The target, Cell division control protein 6 from Haloarcula vallismortis, had this sequence: MTTQDKLALIGLLVLEFKGEAPAWTKETYEQYCTVTEMIEADTYTQRRMYAHLQAMVTHRFADSQEINKGHRQGRHLEFKLAIGIEEALDALEQESRFSSISETLYNIRSGR

The starting design was a 71-residue minibinder: SGLTQDEFNELPREAQAVVEEAGPDAEERIARILERYAARISPDNKEHQLVVPIIGEIARARLRAVRAARQ

Predicted starting complex, target first:
């Protein structure tokens, strides 16, 4: 996973902890933006971050599902983690700049 | 720096306890907890500075869910 993949993953993790997953790209992007402010990484556009969400789906870190398949469809995708929360947190912890946020989320008691 | 990582790790535990109680003043109590921790964060620790609002977002979202389930 690239740094931008990990930032989007943290966005999905926060949504899981809020009980708001699966979530639309827009909601994931809002969480991603909050996270990118924390580190010295670029904040990508929503479209560009979406490419990273799709890469995570391809590599089985995330799942997507189609919502609102109306007759005139553009896709409305929702995203959630495809791996366990502990597995995601362990992957983030390996990179030192994410260790504090990973440890914090580890300590939050989940309603799941 | 005013907080160790071990001290900072207590923030989410304190907030979660308030959520689980879900008392009528829970939002105010969550805000006071966040303020106490934020006041002690080193200016150089951007990770802690940003994580405090994230913990708040999670706590408030969970509080809503607990209250909805009890109505």

The site was largely helical, with nonpolar target residues such as F17, M38, I101 and I108 among polar ones such as K18, Q31 and N107. The binder approached it with helices 1 and 3. All structures and outcomes here were computed by a predictive model, with no laboratory measurement behind them.

The first trial was Q16->S, at a residue in binder helix 1 with no steady target contact. The variant underperformed the starting design in silico. Serine made no steady contact either, and binder I58 lost touch with target K18, but the contacts offered no clear explanation.

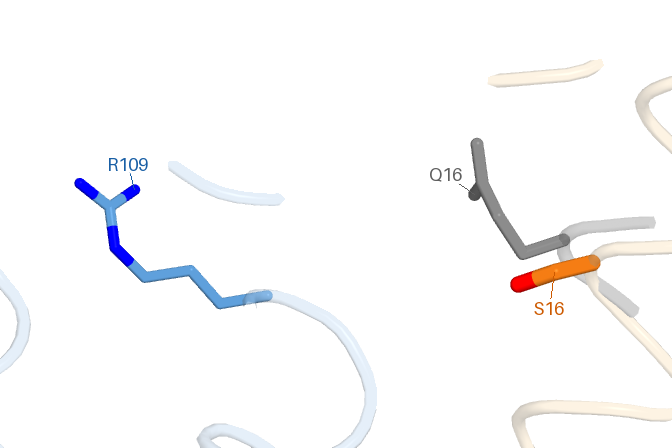
Q16->S near target R109, with the old side chain gray, the new one orange and target residues blue. The close-ups each come from a single predicted structure, whose polar contacts are dashed; the discussion ignores those that don't recur across predictions.

Trial 2 made the replacement E47->L in helix 3, where the glutamate rested against target S100. Predicted affinity was far lower. The model could not place the binder reliably, so the cause was uncertain, though a nonpolar side chain may have suited this polar spot poorly.

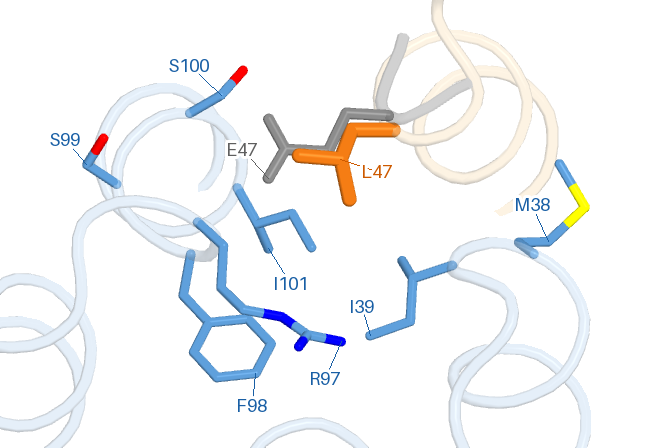
E47->L with target M38, I39 and R97 through I101.

Trial 3 tried Q16->L, again replacing the glutamine that lacked a steady partner. It outperformed the start in silico and became the working design. Leucine reached target I108, probably adding a useful hydrophobic contact.

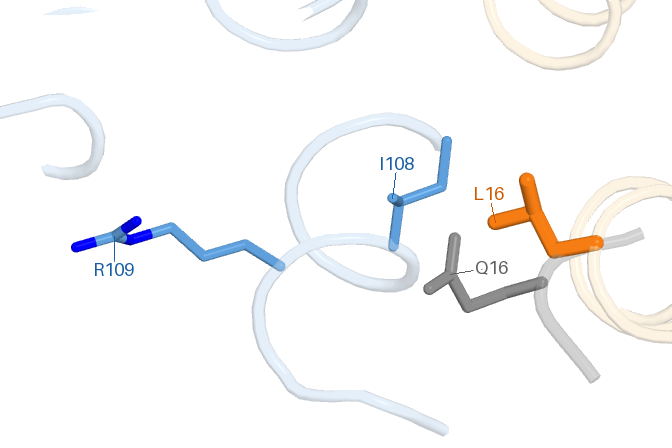
Q16->L beside target I108 and R109.

In trial 4, L16->V shortened the side chain that touched target I108. Predicted affinity fell sharply. Valine only grazed I108, and binder R64 lost a salt bridge to target E20. Shorter reach may have contributed, as may branching at the beta carbon, which suits helices less well.

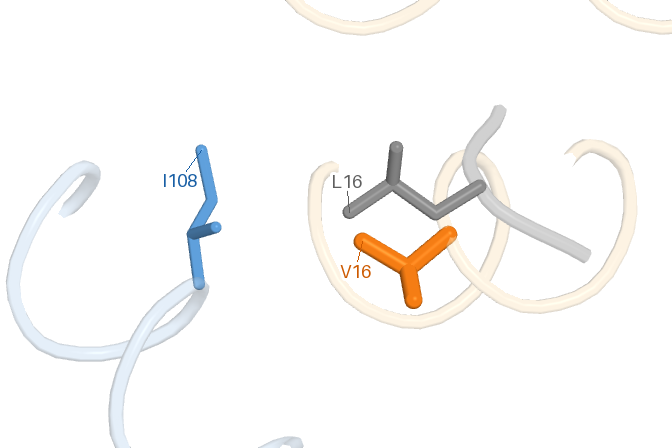
L16->V beside target I108.

Trial 5 put I58->N into helix 3, where isoleucine lay against target F17. This design underperformed badly in silico. No dependable binding arrangement emerged, plausibly because a polar amide was a poor partner for an aromatic, nonpolar surface.

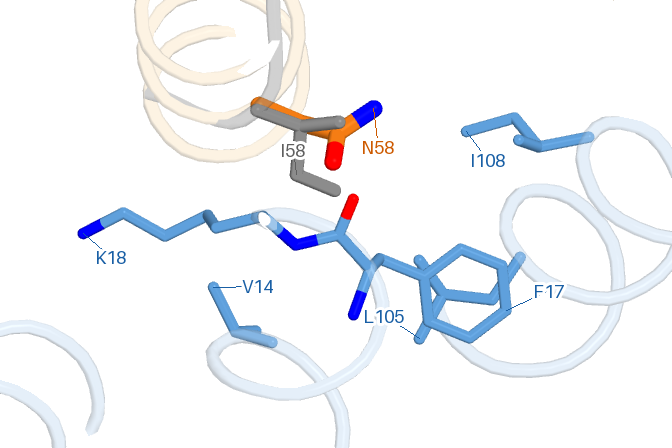
I58->N, overlaid on the earlier design's pose, with target V14, F17, K18, L105 and I108.

With L16->I, trial 6 exchanged the leucine against target I108 for its isomer. The result was a much lower predicted affinity. Isoleucine still touched I108, so that contact alone could not explain the loss. As with valine, beta branching may have disturbed the helix or the fit.

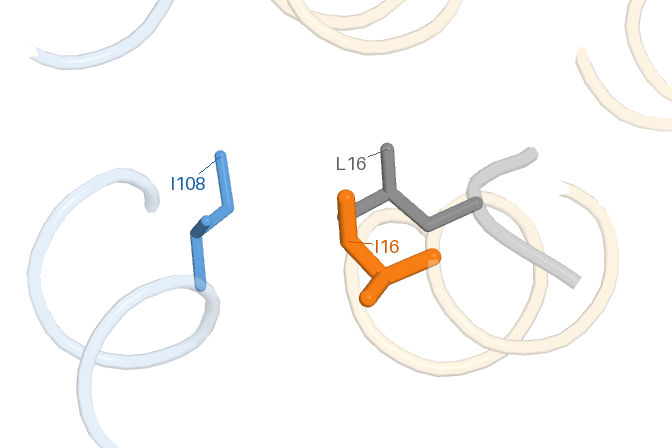
L16->I beside target I108.

Trial 7 introduced I54->S at a helix 3 residue in contact with target M38. In silico, it greatly underperformed the working design. Serine merely brushed target V14, M38 and I101, and probably left the hydrophobic space between them underfilled.

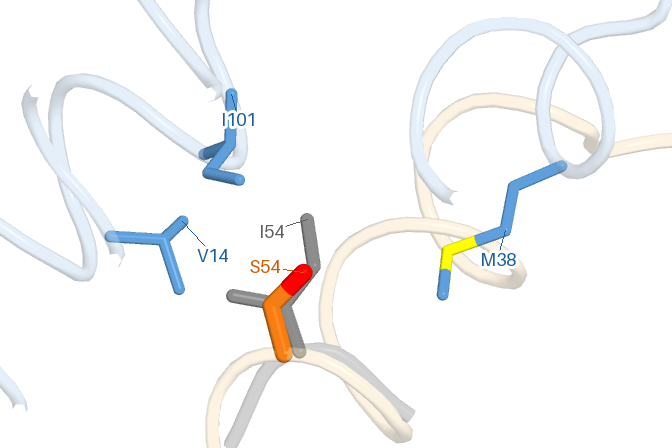
I54->S among target V14, M38 and I101.

Trial 8, L16->E, placed a charge where leucine met target I108. Predicted affinity dropped steeply. Glutamate lay against target R112 instead, without a salt bridge, and binder R62 lost its hydrogen bond to the backbone of target F17. The new contact apparently could not substitute for leucine's nonpolar fit.

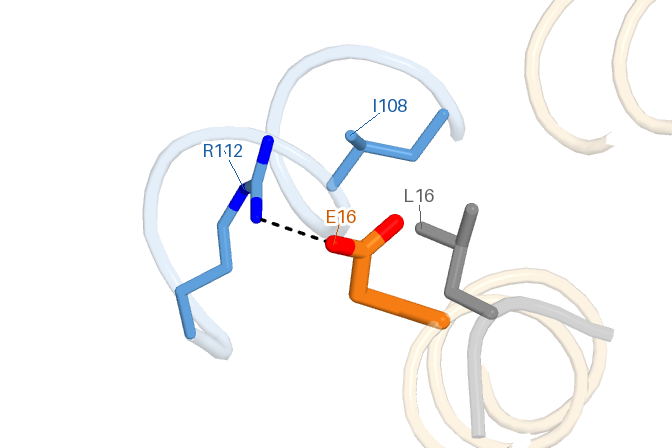
L16->E with target I108 and R112.

Trial 9 tested P12->W in helix 1, where proline also touched target I108. Predicted affinity was higher, and this became the working design, retaining L16. Tryptophan took over the I108 contact, which L16 lost, while binder Q5 gained a hydrogen bond to target T104. The broad ring probably covered more of the nonpolar surface, although removing proline may also have changed the helix.

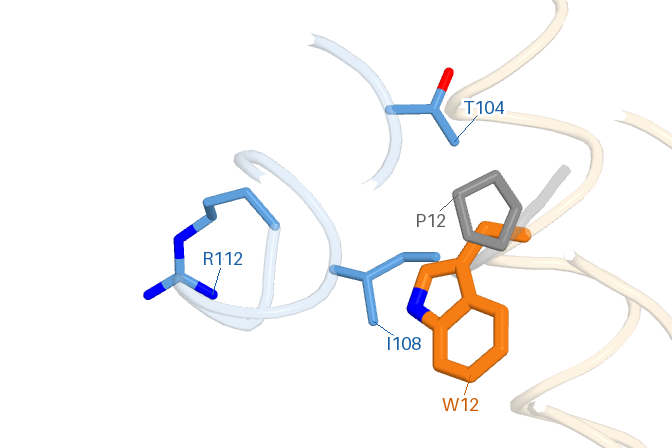
P12->W with target T104, I108 and R112.

In trial 10, I58->L rearranged the branching of the side chain against target F17. The variant underperformed in silico. Leucine kept F17 and added target K18, so the contacts did not explain the decline. A preference for isoleucine's shape was one possibility.

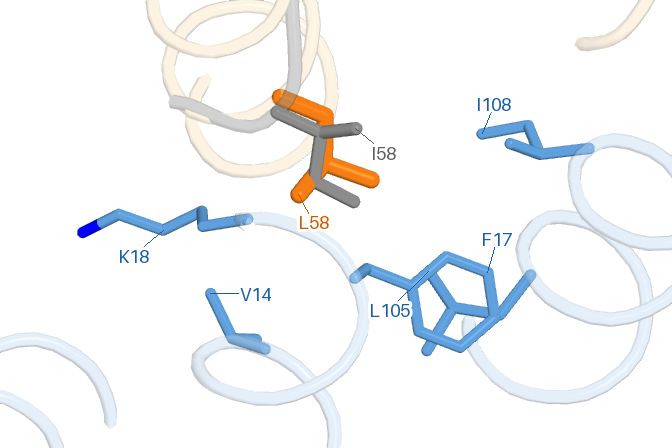
I58->L among target V14, F17, K18, L105 and I108.

Trial 11 made the replacement I55->H, at a helix 3 residue resting on target T104. Its predicted affinity was far below the working design's. Histidine touched both T104 and I108, but binder Q5 lost its hydrogen bond to T104. The rigid, polar ring may have fitted poorly and disturbed its neighbors.

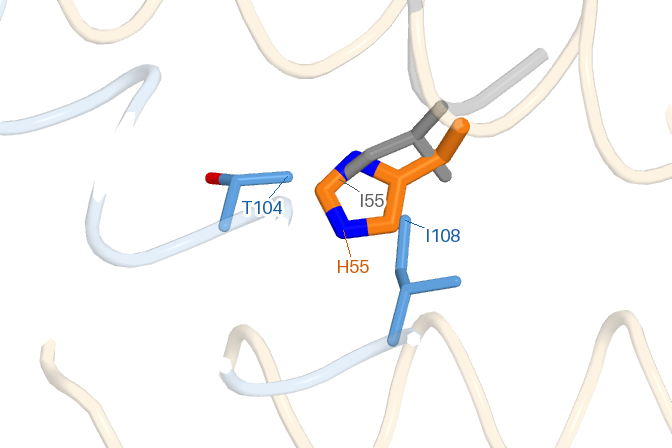
I55->H beside target T104 and I108.

Trial 12 was P53->Y, replacing a helix 3 proline that contacted target M38. It outperformed the working design in silico and took its place, with L16 and W12 carried forward. Tyrosine kept M38, reached target T34 and hydrogen-bonded to target Q31, which binder E57 released. Binder E47 also gained a salt bridge to target R97. A ring with a hydroxyl tip likely suited this border between nonpolar and polar surface.

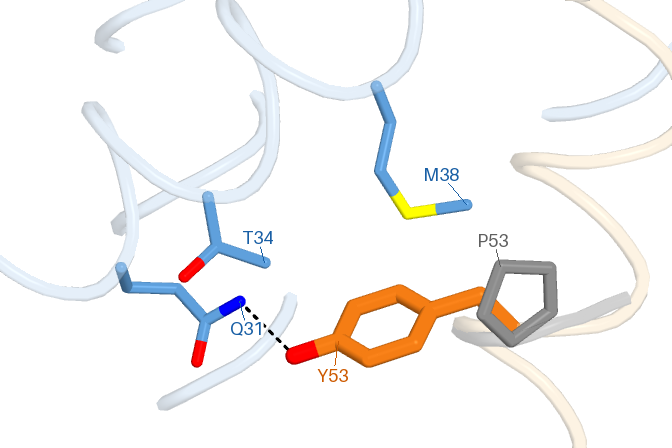
P53->Y with target Q31, T34 and M38.

In trial 13, L50->V trimmed a helix 3 side chain surrounded by target V35, M38, I39 and I101. Predicted affinity was essentially unchanged, so leucine stayed. Valine reached the same partners, suggesting that this patch tolerated a somewhat smaller hydrophobic residue.

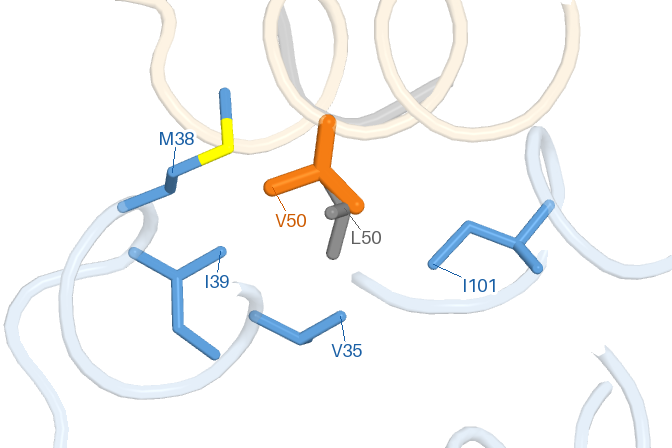
L50->V among target V35, M38, I39 and I101.

Trial 14 tried R64->L in helix 3, where arginine formed a salt bridge with target E20 but also sat near the like charge of target K18. The variant performed about equally in silico and was not adopted. Leucine had no steady target contact, so the lost attraction and the relieved repulsion may have roughly cancelled.

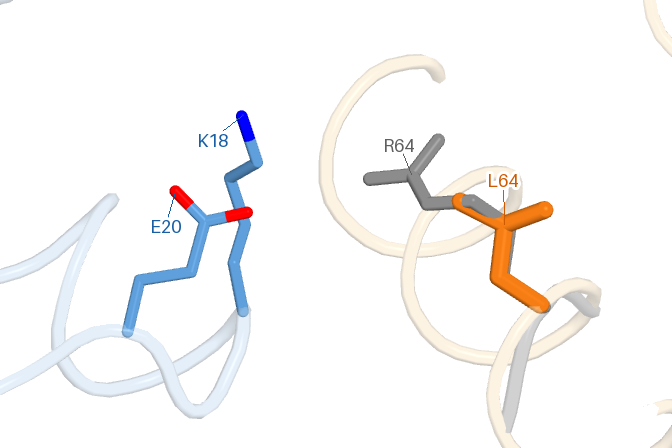
R64->L near target K18 and E20.

Trial 15 applied I58->V to the isoleucine, which by then touched target F17 and I108. Predicted affinity hardly moved, and isoleucine was retained. Valine kept F17 and gave up I108. Together with the leucine and asparagine variants, this suggested that a nonpolar, beta-branched shape mattered more than length, although each was tested in a different working design.

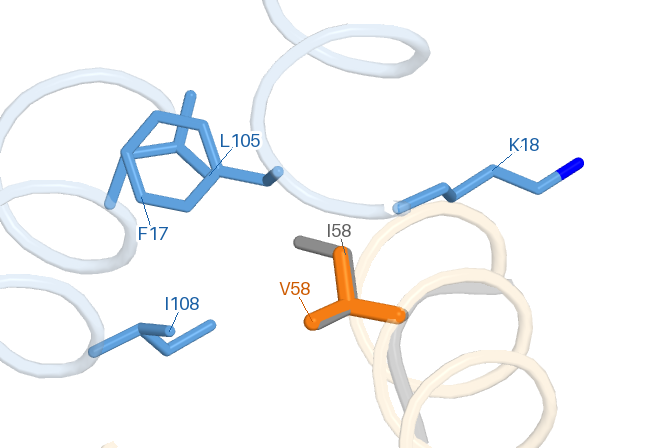
I58->V with target F17, K18, L105 and I108.

In trial 16, K46->I replaced a helix 3 lysine that lay along target I39 and E40 and formed a salt bridge with E40. The design underperformed by a wide margin in silico. Isoleucine kept only I39, and the bridge from binder E47 to target R97 disappeared too. Charge pairing was probably important at this end of the helix.

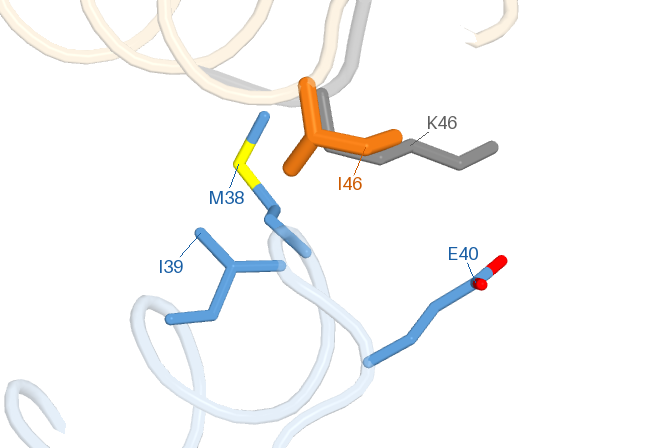
K46->I with target M38, I39 and E40.

Trial 17 made the replacement R13->L in helix 1, where arginine only skimmed target R112. Predicted affinity stayed about level, and the replacement was not kept. Leucine was similarly peripheral, and binder N9 regained a hydrogen bond to target N107 without evident benefit.

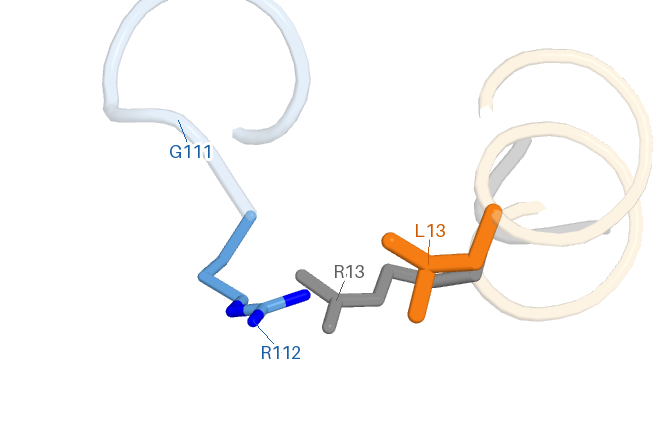
R13->L near target G111 and R112.

The best design overall came from trial 12 and combined Q16->L, P12->W and P53->Y. It far outperformed the start in silico, with a confidently modelled interface.

Its sequence was: SGLTQDEFNELWREALAVVEEAGPDAEERIARILERYAARISPDNKEHQLVVYIIGEIARARLRAVRAARQ

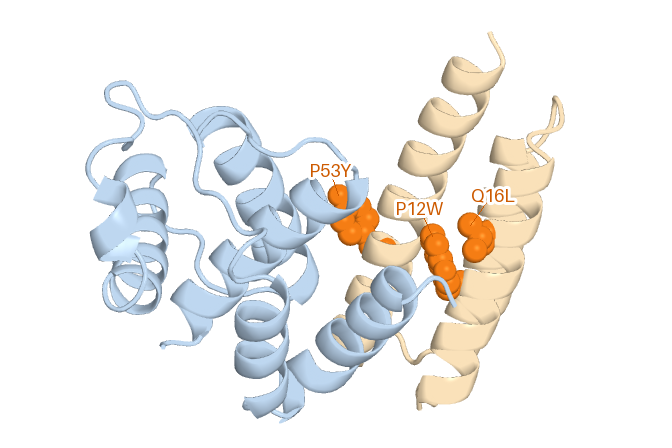
The final complex, with the target pale blue, the binder pale orange and side chains that differ from the start as orange spheres.

For this target, the predictions favored a hydrophobic face on binder helix 3, formed by L50, V51, I54, I55 and I58. Position 50 accepted leucine or valine against target V35, M38, I39 and I101. Position 54 did better with isoleucine than with small, polar serine, and position 55 with isoleucine than with histidine. Position 58 preferred isoleucine or valine against target F17 and disfavored leucine and especially asparagine.

Around that face, the predictions favored aromatic rings in place of prolines: binder W12 on target I108, and binder Y53 across target Q31, T34 and M38. Leucine was the best residue tried at binder position 16, where serine, glutamate and beta-branched residues fared poorly, though all were compared before W12 took over the I108 contact. Binder positions 13 and 64 tolerated leucine. The predictions argued against that replacement at binder E47 and against isoleucine at K46, favoring charged side chains there to pair with target R97 and E40, respectively.